Client: The target is a histidine phosphatase family protein from Bacillaceae: MSIQSLKNGGYIVYFRHGEATVGRDQPFVDFDRCETQRNLNETGRRQAILIGEVFRKESIPLEPFIISSPYCRALNTAKLAFSNKPVRIERSLARVVNLSEYPTITDNEKNQILNDLKRVLEIPTSLGENRVVFGHSFPKGIGLGNIEYMVGVIIKPKGQGKGYEEVDRINFNKYIYS

The starting binder is an antibody Fv: VH: QVQLQESGAEVMKPGASVKISCKATGYSFQLEVFEWMKQRPGGGLEYIGEITLALPLIYYNEKFKGKATFTADTSSNTAYMQLSSLTSEDSAVYYCARRKYFIRYWGQGTTLTVSS VL: DIELTQSPATLSVTPGDSVSLSCRASQSVFHFLHWYQQKSHEPPRLLIKYVITRVSGIPSRFSGSGSGTDFTLSINSVETEDFGMYFCGQNLGSLVTFGGGTKLEIK

Predicted structure:
Amino acid sequence: MSIQSLKNGGYIVYFRHGEATVGRDQPFVDFDRCETQRNLNETGRRQAILIGEVFRKESIPLEPFIISSPYCRALNTAKLAFSNKPVRIERSLARVVNLSEYPTITDNEKNQILNDLKRVLEIPTSLGENRVVFGHSFPKGIGLGNIEYMVGVIIKPKGQGKGYEEVDRINFNKYIYS
Amino acid sequence: QVQLQESGAEVMKPGASVKISCKATGYSFQLEVFEWMKQRPGGGLEYIGEITLALPLIYYNEKFKGKATFTADTSSNTAYMQLSSLTSEDSAVYYCARRKYFIRYWGQGTTLTVSS
Amino acid sequence: DIELTQSPATLSVTPGDSVSLSCRASQSVFHFLHWYQQKSHEPPRLLIKYVITRVSGIPSRFSGSGSGTDFTLSINSVETEDFGMYFCGQNLGSLVTFGGGTKLEIK
């Protein structure tokens, strides 16, 4: 689908955070202290800015707030992309990182994470508006799967208790240069 | 940093319903998450659930579905919890809290006594 | 549901003693484990967030340790102001649970 399909609202656009430094978060991440975490590198900060510029340039209607994982790399992506909007932290999105970092994660734990994701992504948007969520990529075949930088996963929420549907993906890189 | 003011103590009869309020003062966040907890005599804390002001996002602990009902008035920054069909098991102190990330800022508590 | 089991239920100690309070989870909560202090007729107060991080204003005699399913709150040289209830709480995902508490009381 083209980015123009978002002009009628009704979609959630999910992004992974911008590119971050190589390495690992500290074992006891403190979400109030970015030095305990992997942070955006210069490429990631530019990606964040460009995502926001595309939404503004294309006049895509957005709700007056942004949703983000509590990790600094996601929160800072949201803040750089949308400096004029309050950001709502959704703590359950932090657990998506556990899908990749805990190779002994059980099927029950995986299902709990995916159910929390469903709870976030199934809530309809305001009439005529879209919702932007900054989070993390997923392992192949789990949840939303692998998500490339600058790619928006386009989601149709089905209503509380009714889940969601991934309907397409939009590569925002294609809209930076005209 | 946020002041939370809960409604005052309540004495209720079995079978009645009660509505407890929690008002945030000091500043206004339309996206604040308000949490509700129950503490019975003897000290145990139970999480009842949460509501986000200005979003249709409500979560109930399964144990409290049908017992507790959350509502909110975003214009007054007030969250409400109604408890229905009261029994002596509902006698407890009820706390509201505002959550920033994983950190809670607690109200003073509302004591509910259910007795005949 | 993730059950948190605290032990012991009661610790009777003299000021100056050092103590350890245990919290055990029924499944891994990773580092999403927090410790609260509750004095009589007061709401709980956060002491330690994310297993080890003291909240601003909490004395250094309080420390946390552990990971996964087994966690410990340590108080080096208990002071008279430290008596009260201590709870662990986890908020991994949408369901939040608390331990049953440990009462720290004067001997």

Where does it sit?

Consultant: It spans the target's P27–R33 loop, a patch around F65 and R88, and helical residues including R91, R95 and D116. Target residues carry no prefix, while H: and L: mark the heavy and light chains, each numbered sequentially. All structures and outcomes here are model predictions, untested by experiment. Each variant is compared with the template, the best design so far.

Client: What's the verdict on H:T52I with H:F102Y?

Consultant: Very unfavourable, with much weaker predicted binding and no reliable pose. In the template, H:T52 in CDR-H2 hydrogen-bonds to R88, and H:F102 in CDR-H3 lies against F31, P70 and R91. Isoleucine cannot make that side-chain bond, and tyrosine puts a hydroxyl into a largely nonpolar spot. Either could be responsible.

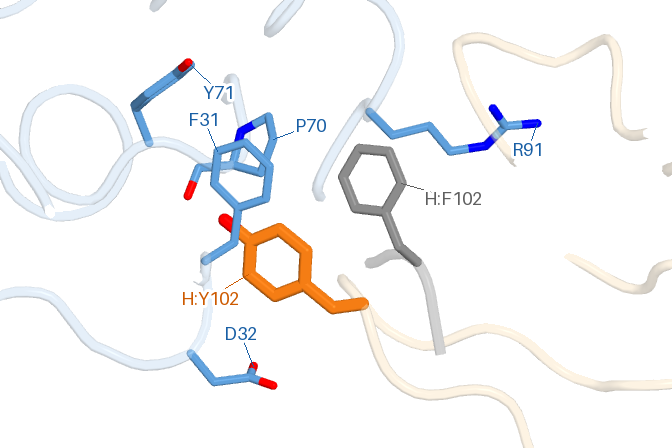
H:F102Y overlaid on the template pose near F31, P70 and R91, with the old side chain gray, the new orange and target residues blue. Only one of the repeated predictions is pictured each time, with dashes for its possible hydrogen bonds; the text follows the consensus of the predictions, so the two can differ.

Client: Is H:L31E with L:V51W an upgrade?

Consultant: No, a steep predicted downgrade, again without a dependable pose. H:L31 in CDR-H1 rests on F65 and R88, and L:V51 in CDR-L2 on F28. Charge may suit the first site poorly, or bulk the second.

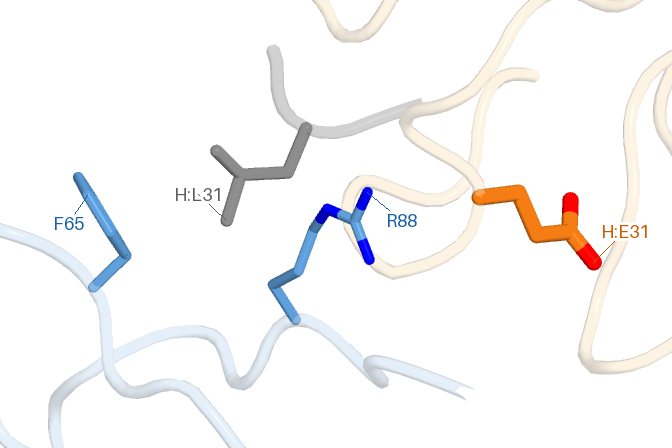
H:L31E overlaid on the template pose near F65 and R88.

Client: Does H:V33P with L:T53S strengthen binding?

Consultant: Yes, modelled binding strengthens, and both enter the template. Before and after, H:33 only grazes R88 and L:53 only grazes D30. Elsewhere, H:L31 gains a backbone hydrogen bond to R88 and L:F30 reaches I105, while L:S94 loses its backbone bond to D116. Proline might stiffen CDR-H1, but the contacts credit neither mutation clearly.

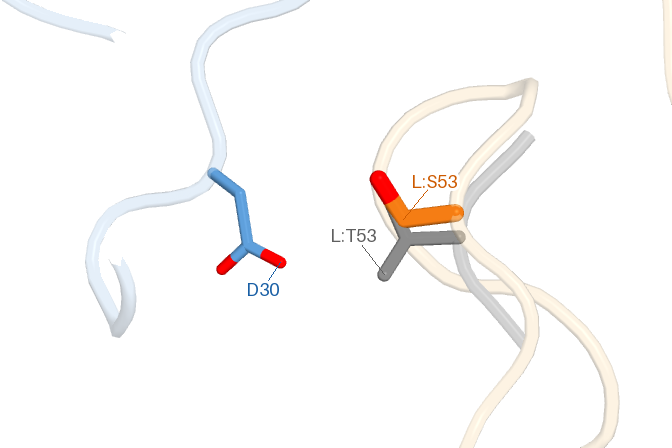
L:T53S beside D30.

Client: What's the verdict on L:F30S with L:L92F?

Consultant: Unfavourable, with weaker binding expected. L:F30 in CDR-L1 covers N98 and I105, whereas serine keeps no lasting contact. In CDR-L3, L:F92 stays against R95, as leucine does, and adds a backbone hydrogen bond. The lost aromatic surface is a plausible cost, though not isolated.

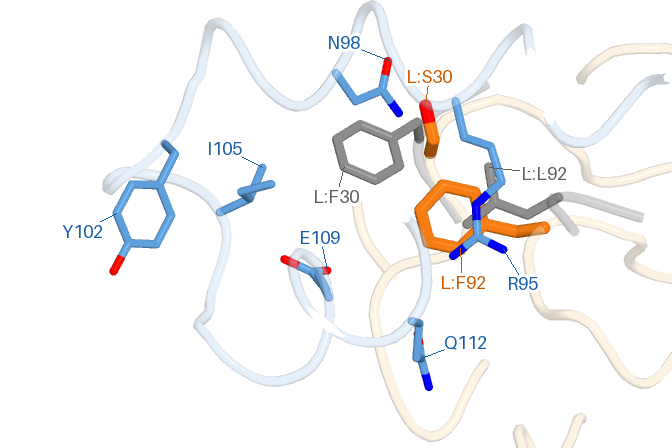
L:L92F and L:F30S near R95, N98 and I105.

Client: Is L:Y50F with L:V51F an upgrade?

Consultant: No, a major downgrade in the prediction. L:50 keeps D30 and F31 but loses V29, and L:51 still meets F28. L:H31 trades F28 for F31, and H:L31 lets go of R88, despite new CDR-H2 contacts with F65 and R131. The missing hydroxyl or the extra ring may reseat the binder.

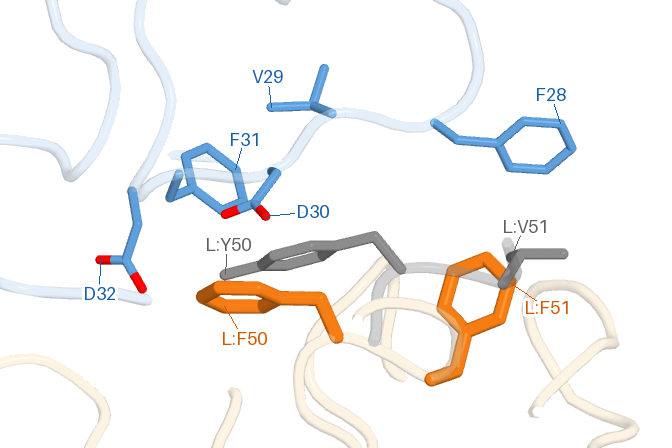
L:Y50F and L:V51F beside F28, V29, D30 and F31.

Client: Does H:L31E with L:L95E strengthen binding?

Consultant: No, computed binding gets weaker. H:L31 touches F65, P86, V87 and R88, with a backbone bond to R88. Glutamate retains only P86 and forms no salt bridge with the arginine. L:95 has no stable target contact either way, so lost nonpolar packing at H:31 is the likelier explanation.

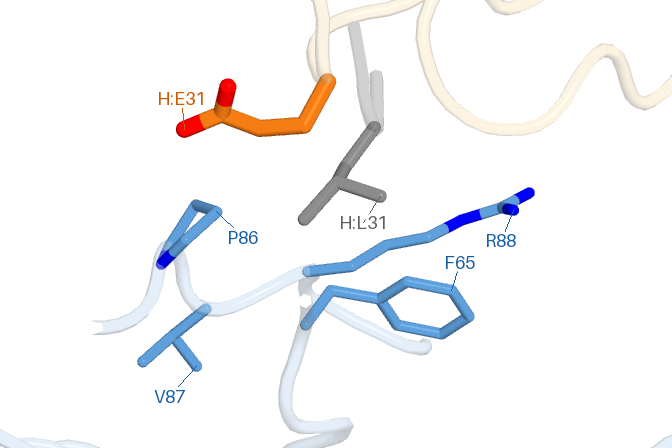
H:L31E near F65, P86, V87 and R88.

Client: What's the verdict on L:H31F?

Consultant: Favourable: predicted binding improves, and this becomes the template. The CDR-L1 histidine contacts F28 and V29 and hydrogen-bonds to the V29 backbone. Phenylalanine gives up that bond, keeps both neighbours and adds the target's F31, although L:F30 leaves I105. Covering this hydrophobic loop seems worth more than the polar bond.

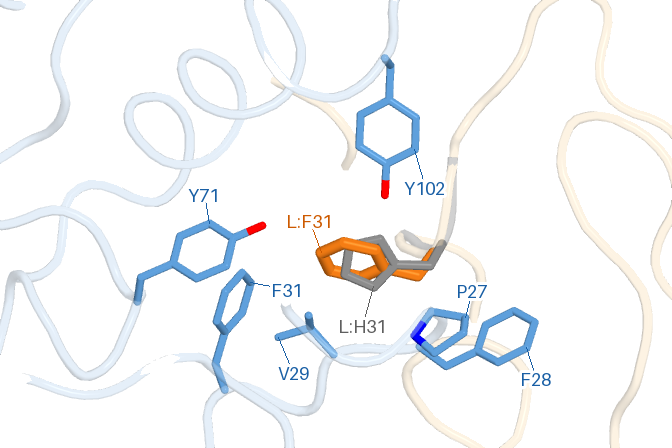
L:H31F beside the target's F28, V29 and F31.

Client: Is L:V51M an upgrade?

Consultant: No, a large modelled downgrade. Both residues lie against F28, so the contacts don't explain it. Compact, branched valine may fit or support CDR-L2 better than a longer side chain.

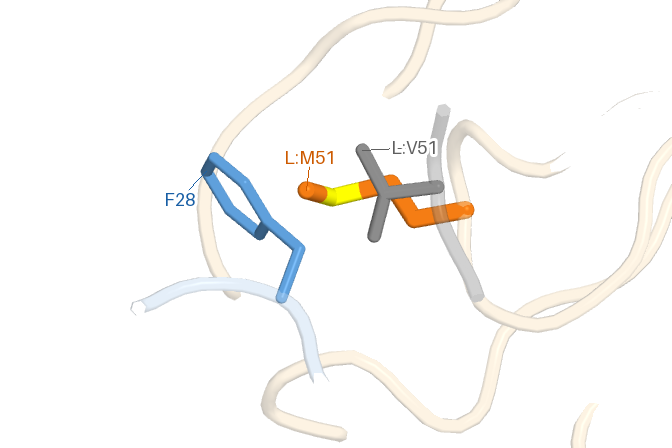
L:V51M beside F28.

Client: Does L:F31M strengthen binding?

Consultant: No, binding is expected to weaken. Methionine keeps F28 and V29 but misses the target's F31. L:F32 picks up A94, while L:G93 loses its backbone bond to R91. Hydrophobicity alone appears insufficient, and phenylalanine's broad ring probably matters.

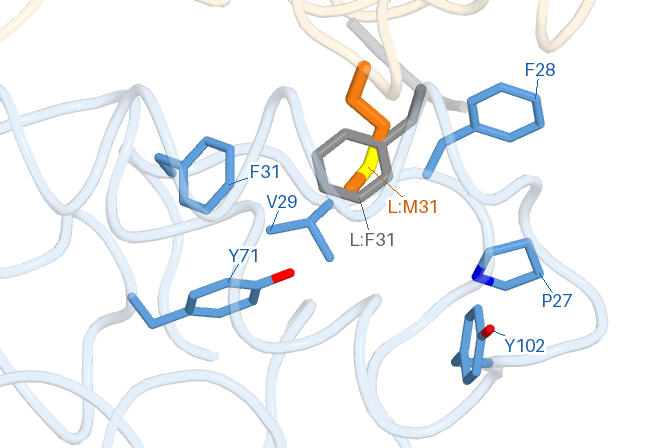
L:F31M beside the target's F28, V29 and F31.

Client: What's the verdict on H:E50D with L:G93W?

Consultant: Unfavourable, as predicted binding drops. H:E50 in CDR-H2 forms a salt bridge with R91, which the shorter aspartate loses. L:W93 keeps glycine's backbone bond to R91 and adds packing with R95, E109, Q112 and I113, but the L:Q27–Q112 hydrogen bond and L:F30–Y102 contact disappear. The added surface apparently fails to repay these losses.

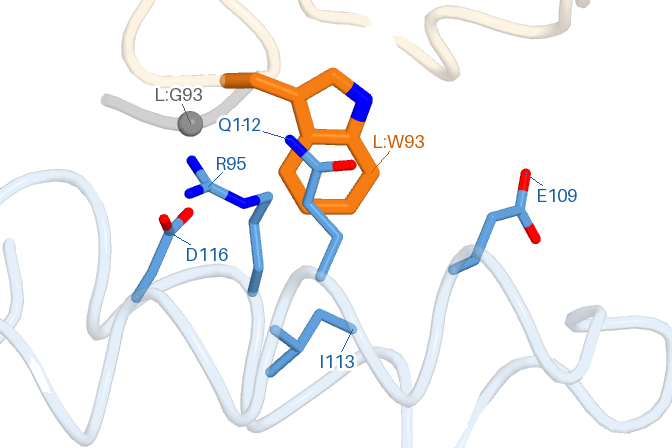
L:G93W near R95, E109, Q112 and I113.

Client: Is L:L92F alone an upgrade?

Consultant: No, a severe computed downgrade, and the pose shifts. L:L92 leans on R95 and bonds to it through the backbone, whereas phenylalanine ends up by F65, P86 and R88. The heavy chain loses its P86 and I123 contacts and the H:T52–R88 bond. The ring stays by R95 when paired with L:F30S, so any crowding probably depends on its neighbours.

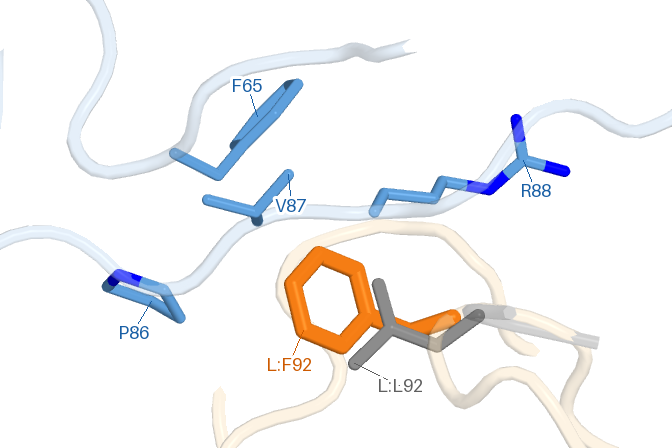
L:L92F near F65, P86 and R88, with the old binder overlaid on the new pose.

Client: Does L:F30S with L:F31I strengthen binding?

Consultant: No, modelled binding gets far weaker. L:F30 covers N98 and Y102, while serine merely brushes N98. L:I31 holds F28 and V29 but, like methionine, misses the target's F31, and H:L31 loses its packing with R88. Removing both rings probably strips too much surface from CDR-L1.

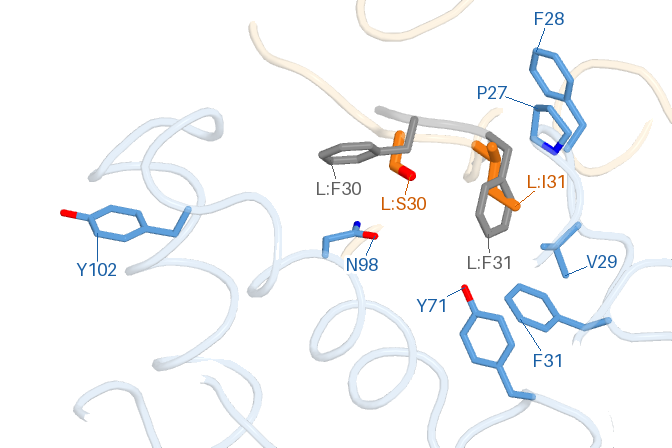
L:F31I and L:F30S near the target's F28, V29, F31, N98 and Y102.

Client: What's the verdict on H:R99W with H:F102I?

Consultant: Favourable, with better predicted binding, so both join the template. In CDR-H3, H:R99 puts a positive charge near R91, whereas tryptophan is neutral and only skims D32. H:F102 contacts F31, D32, P70 and I89, while isoleucine has no persistent contact. Instead, H:Y101 gains F31, D32 and P70, though L:N91 loses packing with R91. Relieved repulsion and a rearranged loop may both contribute.

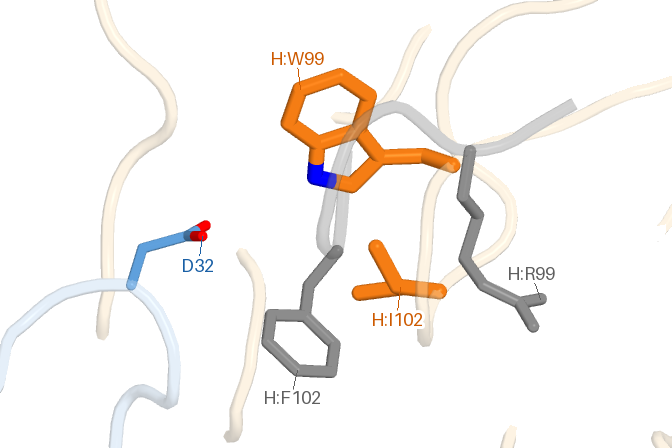
H:F102I and H:R99W near D32, with the old binder overlaid on the new pose.

Client: Is the reversion H:I102F an upgrade?

Consultant: No, a sharp predicted downgrade. Phenylalanine regains F31, D32, P70 and I89, and a few contacts form elsewhere, but H:Y101 loses F31, D32 and P70. The rings seem to compete for one patch. With H:W99 present, isoleucine probably helps by leaving it to the tyrosine.

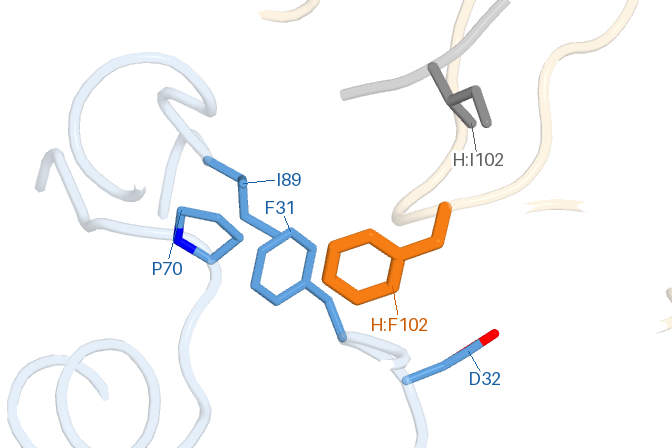
H:I102F near F31, D32, P70 and I89, with the old binder overlaid on the new pose.

Client: Does L:V51L with L:N91Q strengthen binding?

Consultant: No, computed binding weakens. Leucine meets F28 as valine does, but in CDR-L3, L:Q91 hardly reaches R91, losing asparagine's backbone bond. H:E35 gains a salt bridge with R91, yet L:F31 leaves the target's F31 and L:S53 loses its hydrogen bond and packing with D30. Either longer side chain could disturb the fit.

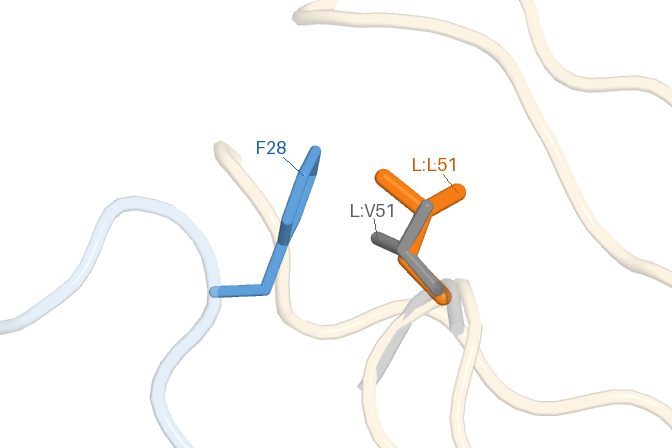
L:V51L beside F28.

Client: Which design comes out best?

Consultant: The one carrying H:V33P, H:R99W, H:F102I, L:H31F and L:T53S. Its predicted binding is far better than the start's, with a confidently modelled interface: VH: QVQLQESGAEVMKPGASVKISCKATGYSFQLEPFEWMKQRPGGGLEYIGEITLALPLIYYNEKFKGKATFTADTSSNTAYMQLSSLTSEDSAVYYCARWKYIIRYWGQGTTLTVSS VL: DIELTQSPATLSVTPGDSVSLSCRASQSVFFFLHWYQQKSHEPPRLLIKYVISRVSGIPSRFSGSGSGTDFTLSINSVETEDFGMYFCGQNLGSLVTFGGGTKLEIK

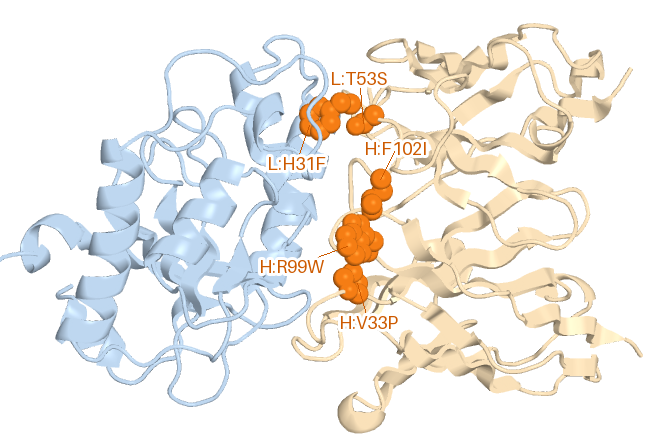
The final complex, with the target pale blue, the binder pale orange and side chains that differ from the start as orange spheres.

Client: What does this target want from a binder?

Consultant: The predictions favour aromatic cover for the F28–D32 stretch, from L:F31, L:F32, L:Y50 and H:Y101, with compact valine at L:51. With H:W99, they prefer isoleucine at H:102, apparently making room for H:Y101. L:F30 covers N98 and Y102, while leucines suit H:31, by F65, and L:92, by R95.

The favoured polar contacts pair H:E50 and the CDR-L3 backbone with R91, H:T52 with R88, L:K49 with D30 and D32, and L:S94 with D116 and R119.

The predictions argue against longer or bulkier residues at L:51, phenylalanine at L:92, and giving up the ring at L:31. On evidence from paired mutations only, they also discourage serine at L:30, glutamate at H:31 and a shorter acid at H:50.